The starting design is a nanobody that rests all three of its binding loops (CDR1, CDR2 and CDR3) against a helix and the neighboring strands of YcfA, a putative RNA binding protein of the HicA-like family from Methanomicrobiaceae. All structures and outcomes here are computed predictions, and none has been checked by experiment.

Target sequence: MPGRKPVSGETVIKILSKEYGFTVSGRSGSHVRLSKETPAGKVGTVVPLHRELKTGTLRGVLKLAKIDPDDFAQYL

Starting nanobody: EVQLVESGGGTVQPGGSLRLSCEVSGTISSIRRMGWDRQAPGKQRELVATIDRGGKTEYADSVKGRFAISRDKDKNTVYLEMNNLKPEDTAVYYCDVLAAYGNFWSSRRSWGQGTQVTVSS

Residues are numbered sequentially along each chain, without an antibody numbering scheme. The nanobody's Arg32, Arg53 and Phe104 lie along the target helix that carries Ile13, Lys14, Ser17 and Lys18. Its Leu98 and Trp105 reach the strand bearing Thr23 and Val24, while its Arg33, Leu47, Glu58 and Arg109 meet the target between Glu37 and Pro39. Every mutation is made in the nanobody, and each variant is built on and compared with the incumbent, the best design so far.

Problem: Nanobody Arg33 hydrogen bonds to the backbone of target Glu37, Leu98 lies against Gly21 and Thr23, and Trp105 against Ile13 and Val24. What follows from mutating arginine 33 to asparagine, leucine 98 to methionine and tryptophan 105 to phenylalanine?

Solution: The combination is computed to be unfavorable. Asn33 touches Gly21 instead of bonding to Glu37, Met98 keeps only Thr23, and Phe105 only Ile13. Shorter side chains at 33 and 105 may lack the reach, though no mutation can be singled out.

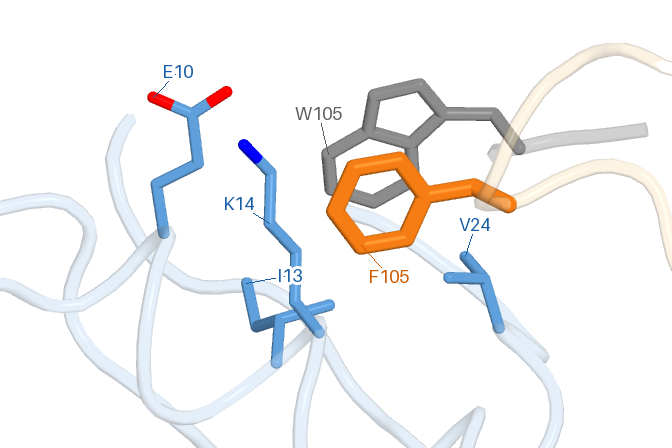
Tryptophan 105 to phenylalanine near target Ile13 and Val24, with the old side chain gray, the new one orange and target residues blue. In every panel, a dashed line is a polar contact in that particular model; the text counts only contacts that most of the models share.

Problem: Tyr59 grazes target Pro39, Phe104 rests on Ile13 and Lys14, and Arg109 forms a salt bridge with Glu37. How does a variant fare with tyrosine 59 to glycine, phenylalanine 104 to tryptophan and arginine 109 to leucine?

Solution: It is computed to be strongly unfavorable, and no reliable pose emerges. Leucine cannot form the salt bridge and tryptophan may crowd the helix, but both explanations are conjecture.

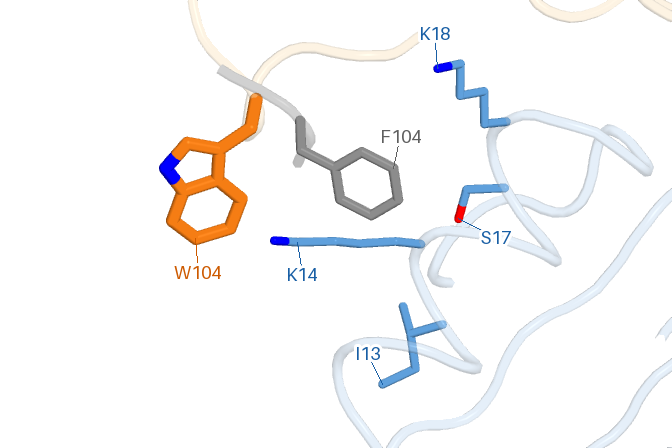
Phenylalanine 104 to tryptophan, laid onto the incumbent's pose near target Ile13 and Lys14.

Problem: Arg53 presses against target Lys18 despite their shared positive charge, and Trp105 covers Ile13 and Val24. What is the effect of arginine 53 to glutamate with tryptophan 105 to phenylalanine?

Solution: The pair is computed to be very unfavorable and cannot be placed with confidence. Glutamate could complement Lys18, but the target's acidic Glu19 is next door, and the smaller ring at 105 may also cost packing.

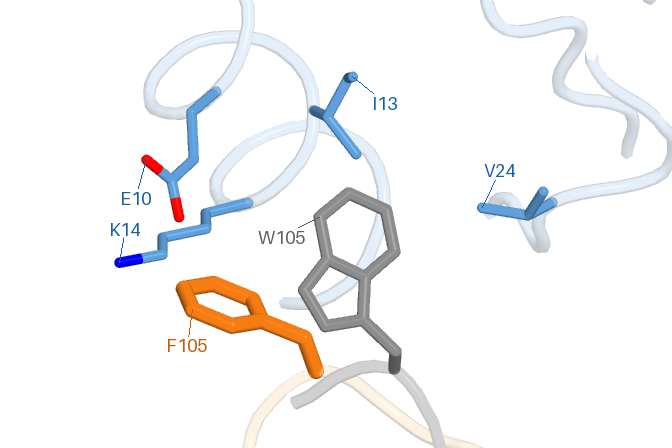
Tryptophan 105 to phenylalanine, laid onto the incumbent's pose near target Ile13 and Val24.

Problem: Asp52, in CDR2, only brushes target Glu19. What does aspartate 52 to threonine do alone?

Solution: This mutation is computed to be unfavorable. Thr52 settles against target Tyr20 and removes a negative charge near Glu19, so the contacts do not explain the result.

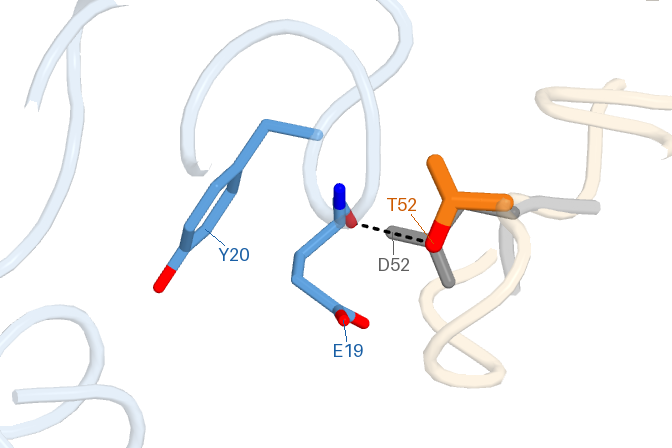
Aspartate 52 to threonine beside target Glu19 and Tyr20.

Problem: Asp52 and Ser107 lightly touch target Glu19 and Thr23, respectively, and Glu58 leans on Pro39. What comes of aspartate 52 to tyrosine, glutamate 58 to glycine and serine 107 to aspartate?

Solution: Together they are computed to be strongly unfavorable, leaving the pose uncertain. Glycine has no side chain to lay on Pro39 and tyrosine may be too bulky at 52, but the effects are inseparable.

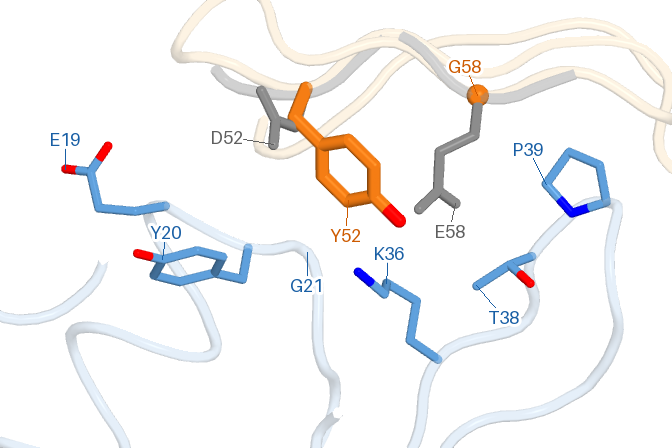
Aspartate 52 to tyrosine and glutamate 58 to glycine, laid onto the incumbent's pose near target Glu19, Tyr20 and Pro39.

Problem: Asp52 skims target Glu19, Phe104 sits on Ile13 and Lys14, and Arg109 pairs with Glu37. What about aspartate 52 to leucine, phenylalanine 104 to methionine and arginine 109 to glutamate?

Solution: No dependable pose appears, and the variant is computed to be highly unfavorable. Glu109 would put a negative charge beside target Glu37, one plausible contributor alongside the missing ring at 104.

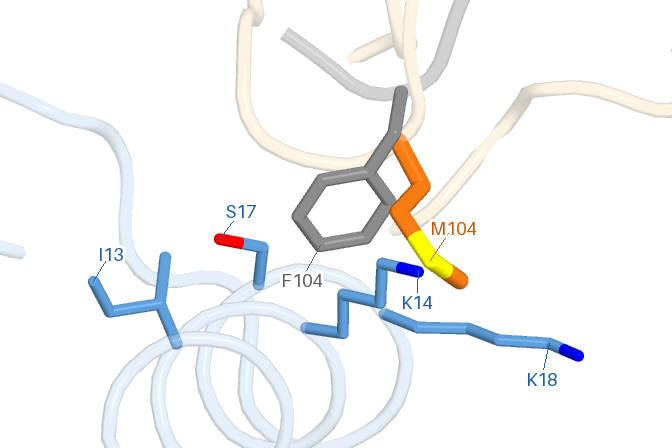
Phenylalanine 104 to methionine, laid onto the incumbent's pose near target Ile13 and Lys14.

Problem: Arg32 lies on target Ser17 and Lys18, and Phe104 on Ile13 and Lys14. How do arginine 32 to lysine and phenylalanine 104 to isoleucine compare with the incumbent?

Solution: They are computed to be unfavorable, with the placement in doubt. Charge and hydrophobic character are preserved, but each mutation removes a flat group that may suit the helix surface.

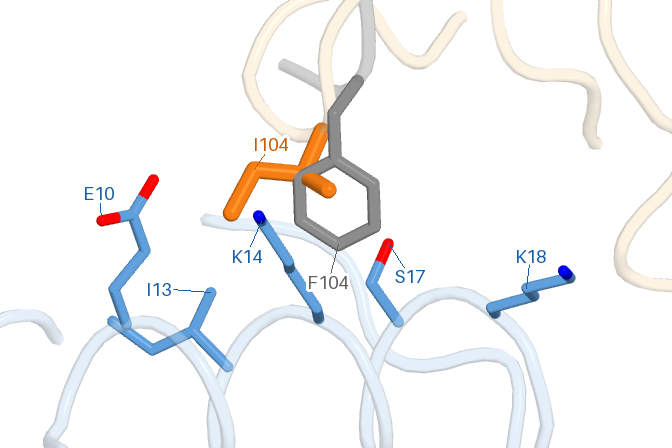
Phenylalanine 104 to isoleucine beside target Ile13 and Lys14.

Problem: Tyr59 makes glancing contact with target Pro39, and Leu98 sits on Gly21 and Thr23. What results from tyrosine 59 to isoleucine and leucine 98 to proline?

Solution: The change is computed to be very unfavorable and yields no trustworthy pose. Proline restricts the backbone and lacks an amide hydrogen, so it may distort the base of CDR3, although Ile59 could also contribute.

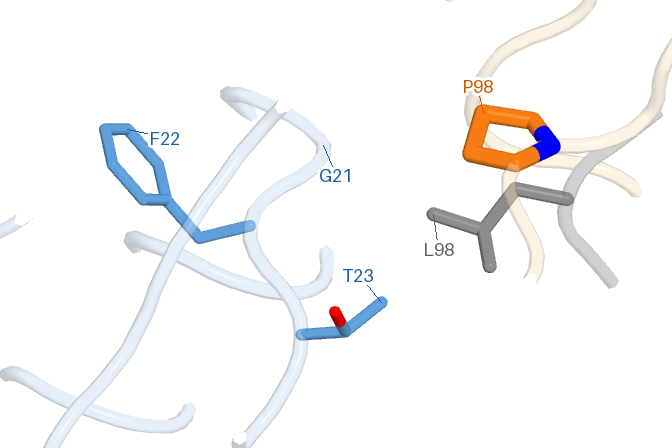
Leucine 98 to proline, laid onto the incumbent's pose near target Gly21 and Thr23.

Problem: Thr57, in CDR2, has no consistent contact with the target. What happens with threonine 57 to lysine?

Solution: The effect is computed to be about neutral, and the incumbent stays. Lys57 finds no lasting partner either, which probably explains why its charge matters so little.

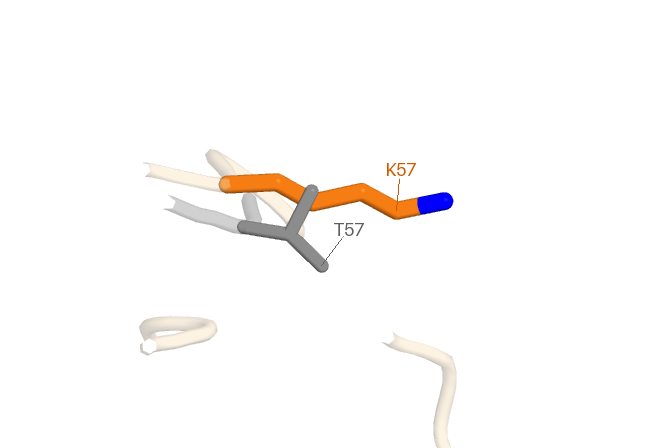
Threonine 57 to lysine, with no target residue close enough to draw.

Problem: Arg53 both packs against target Lys18 and brings a like charge near it. Where does arginine 53 to alanine leave the design?

Solution: The mutation is computed to be unfavorable. Ala53 only grazes Lys18 and Glu19, suggesting that relief from repulsion does not by itself repay the lost packing.

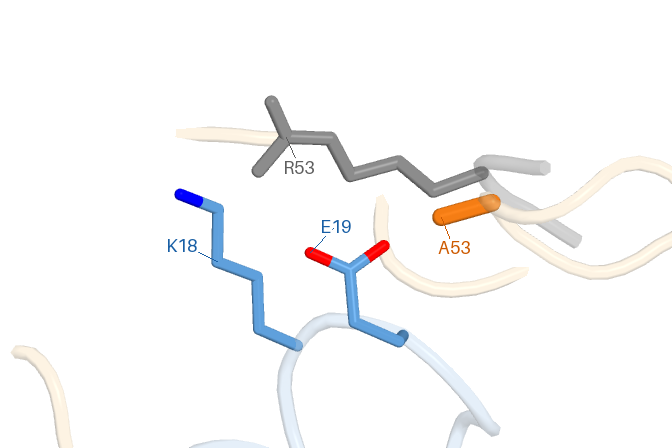
Arginine 53 to alanine beside target Lys18 and Glu19.

Problem: Phe104 and Trp105 share target Ile13, with the former also on Lys14 and the latter on Val24. What do phenylalanine 104 to tryptophan and tryptophan 105 to valine produce?

Solution: This pairing is computed to be strongly unfavorable, and its pose is unresolved. A larger ring at 104 probably cannot make up for the surface lost at 105.

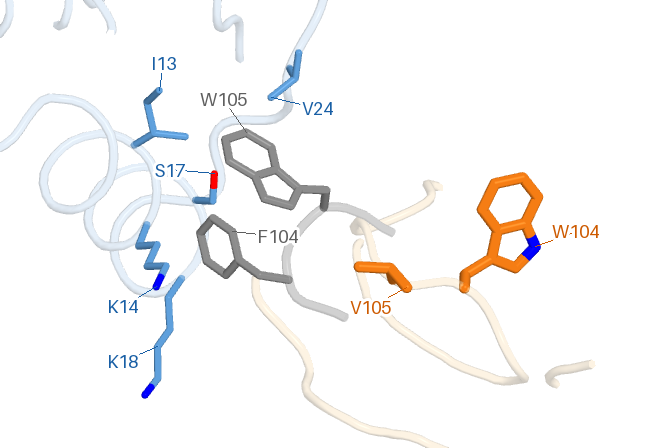
Phenylalanine 104 to tryptophan and tryptophan 105 to valine, laid onto the incumbent's pose near target Ile13, Lys14 and Val24.

Problem: Asp52 brushes target Glu19 while Arg53 leans on Lys18. What is the outcome of aspartate 52 to threonine with arginine 53 to glycine?

Solution: The pair is computed to be favorable and becomes the incumbent. Thr52 hydrogen bonds to the backbone of target Glu19 and packs against Tyr20 and Gly21, while Gly53 just touches Lys18 and Glu19. Nearby, nanobody Gly54 gains a backbone-to-backbone hydrogen bond with Glu19, and Lys56 rests on Tyr20 and bonds to Tyr75.

Glycine probably lets CDR2 settle closer to the end of the helix. Thr52 alone was unfavorable, so Gly53 matters here, but it is never tried without the threonine.

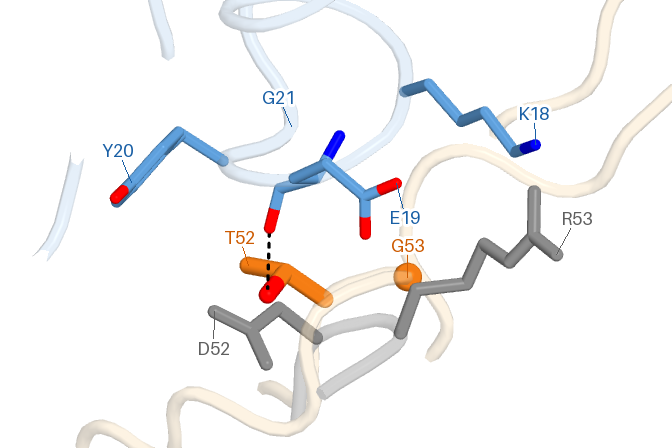
Aspartate 52 to threonine and arginine 53 to glycine beside target Lys18, Glu19, Tyr20 and Gly21.

Problem: In this incumbent, Arg32 of CDR1 rests on target Ser17. What does arginine 32 to tryptophan bring?

Solution: It is computed to be favorable, and Trp32 is carried forward. The ring spans target Ser17, Lys18 and Thr23. It likely helps by covering more of the helix and strand while removing a positive charge near Lys18.

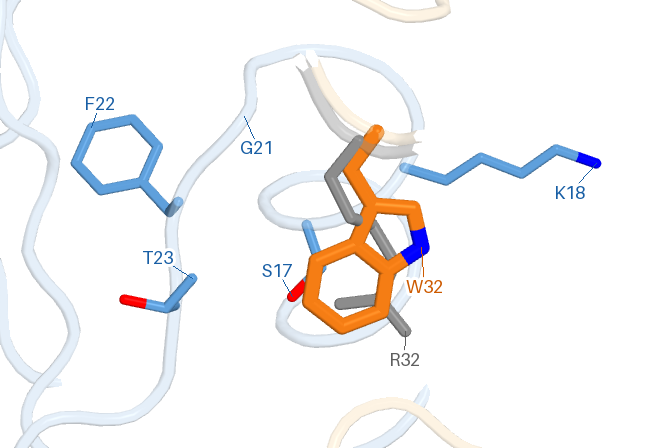
Arginine 32 to tryptophan beside target Ser17, Lys18 and Thr23.

Problem: Nanobody Met34, Ala99 and Arg108 make no persistent target contact. What follows from methionine 34 to asparagine, alanine 99 to arginine and arginine 108 to valine?

Solution: The set is computed to be favorable, and all three join the incumbent. None of the new residues touches the target steadily, but nanobody Ser107 now packs against Thr23. A shift in loop shape is possible, though the contacts do not reveal which mutation helps.

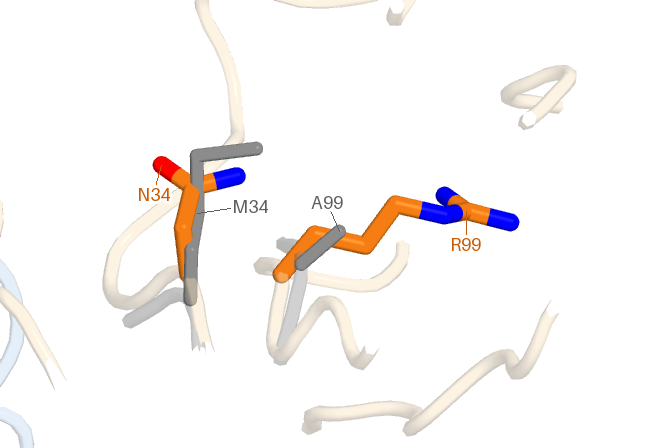
Methionine 34 to asparagine and alanine 99 to arginine, with no target residue close enough to draw.

Problem: Through their backbones, Gly53 now hydrogen bonds to target Lys18, and Gly54 to Glu19 and Tyr75. How does the design respond to glycine 53 to arginine and glycine 54 to alanine?

Solution: The variant is computed to be unfavorable. Arg53 forms a salt bridge with Glu19 but puts its charge near Lys18, while Ala54 keeps the backbone bond to Glu19 and touches Tyr20. Nanobody Leu98 and Trp105 pick up Gly21 and Ile13, respectively, yet Lys56 loses Tyr20 and Tyr75, and Glu58 loses a salt bridge with Lys36. The added bulk seems to reseat the loop.

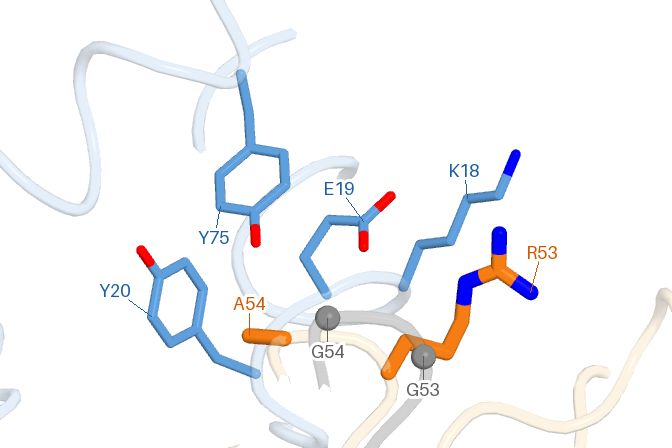
Glycine 53 to arginine and glycine 54 to alanine beside target Lys18, Glu19, Tyr20 and Tyr75.

Problem: Gly54 bonds to target Glu19 and Tyr75 through its backbone. What does glycine 54 to alanine do alone?

Solution: This mutation is computed to be strongly unfavorable. The pose shifts, Ala54 has no stable contact, Gly53 loses its bond to Lys18, and Lys56 leaves Tyr20 and Tyr75. The close-fitting loop may have little room for a methyl group. Ala54 did less harm beside Arg53, perhaps because the arginine supplied contacts of its own.

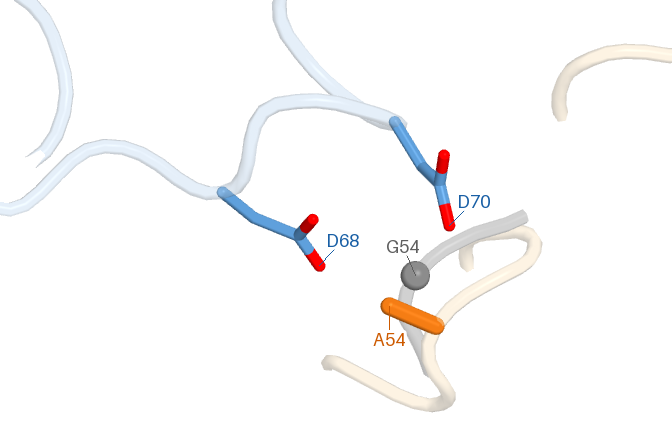
Glycine 54 to alanine, with the incumbent laid onto the variant's pose near target Asp68 and Asp70.

Problem: Lys56 lies on target Tyr20, forms a salt bridge with Asp71 and hydrogen bonds to Tyr75. What is the effect of lysine 56 to threonine?

Solution: The exchange is computed to be unfavorable. Short, uncharged Thr56 holds none of these partners, and backbone bonds from Gly53 to Lys18 and Gly54 to Glu19 also disappear. The lysine probably anchors the surrounding loop.

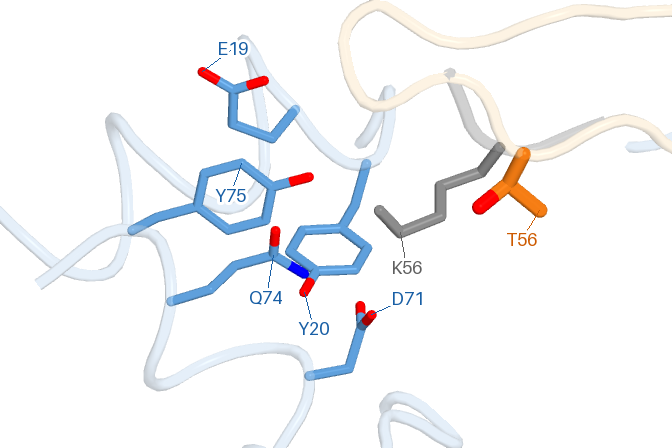
Lysine 56 to threonine beside target Tyr20, Asp71 and Tyr75.

Problem: Arg33 bonds to the backbone of target Glu37, and Gly53 to that of Lys18. How do arginine 33 to alanine and glycine 53 to arginine fare?

Solution: They are computed to be unfavorable. Ala33 loses touch with the target, and Arg53 again pairs with Glu19 while pressing near Lys18. Leu98 and Trp105 gain Gly21 and Ile13, but Trp32 leaves Thr23, and Thr52 and Gly54 lose their bonds to the Glu19 backbone. The salt bridge appears a poor trade for these, though the two mutations are not separated.

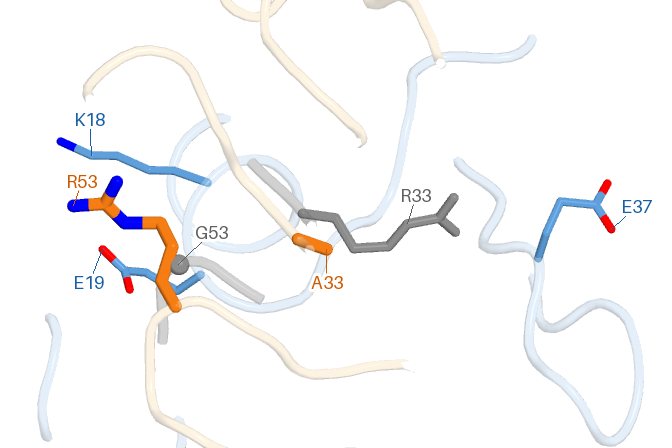
Arginine 33 to alanine and glycine 53 to arginine beside target Lys18, Glu19 and Glu37.

Problem: Thr50 rests on target Pro39, Gly54 bonds to Glu19 and Tyr75, and Phe104 covers Glu10, Ile13 and Lys14. What comes of threonine 50 to phenylalanine, glycine 54 to tyrosine and phenylalanine 104 to glutamine?

Solution: The combination is computed to be highly unfavorable, with no credible pose. Rings at 50 and 54 may crowd the interface, and polar glutamine may cover Ile13 poorly.

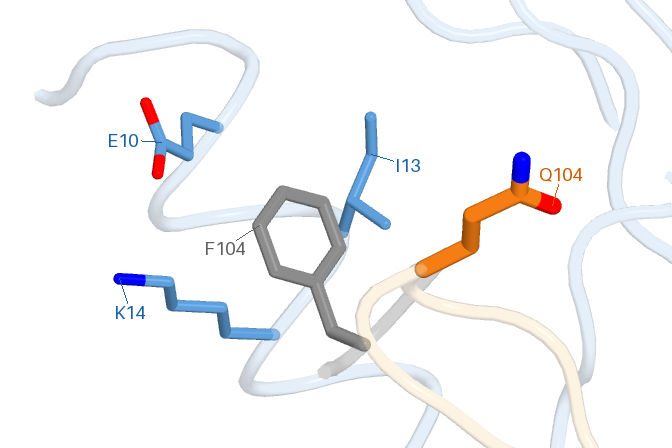
Phenylalanine 104 to glutamine, laid onto the incumbent's pose near target Glu10, Ile13 and Lys14.

The best design overall carries Trp32, Asn34, Thr52, Gly53, Arg99 and Val108. It is computed to be far more favorable than the start, and its interface is predicted with confidence.

Final nanobody: EVQLVESGGGTVQPGGSLRLSCEVSGTISSIWRNGWDRQAPGKQRELVATITGGGKTEYADSVKGRFAISRDKDKNTVYLEMNNLKPEDTAVYYCDVLRAYGNFWSSVRSWGQGTQVTVSS

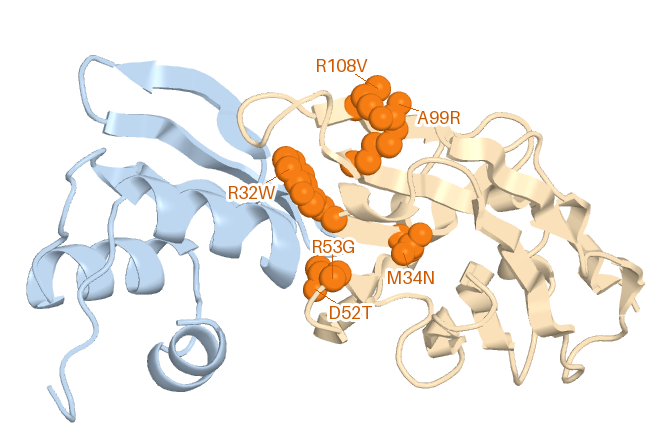
The whole final complex, with the target pale blue, the nanobody pale orange and side chains that differ from the start as orange spheres.

Against this target, the predictions favor a compact CDR2 that hydrogen bonds to the backbone of Lys18 and Glu19, using threonine at nanobody position 52 together with glycines at 53 and 54. Position 56 suits a long, positive lysine that reaches target Tyr20, Asp71 and Tyr75.

They also favor broad aromatic side chains: Trp32 over target Ser17, Lys18 and Thr23, Phe104 over Glu10, Ile13 and Lys14, and Trp105 against Val24, Val32 and Leu49. Around the target's Lys36 to Pro39, the nanobody keeps Arg33 for its backbone bond, Glu58 for its salt bridge, and Leu47 and Thr50 for packing. The support for 33, 58, 104 and 105 comes only from combined mutations, and 47 is untested.

The clearest things to avoid are a side chain at 54 and the loss of lysine at 56. Returning arginine to 53, shrinking the CDR3 aromatics, removing the positive charge at 109 and placing proline at 98 also appear only in variants computed to be unfavorable.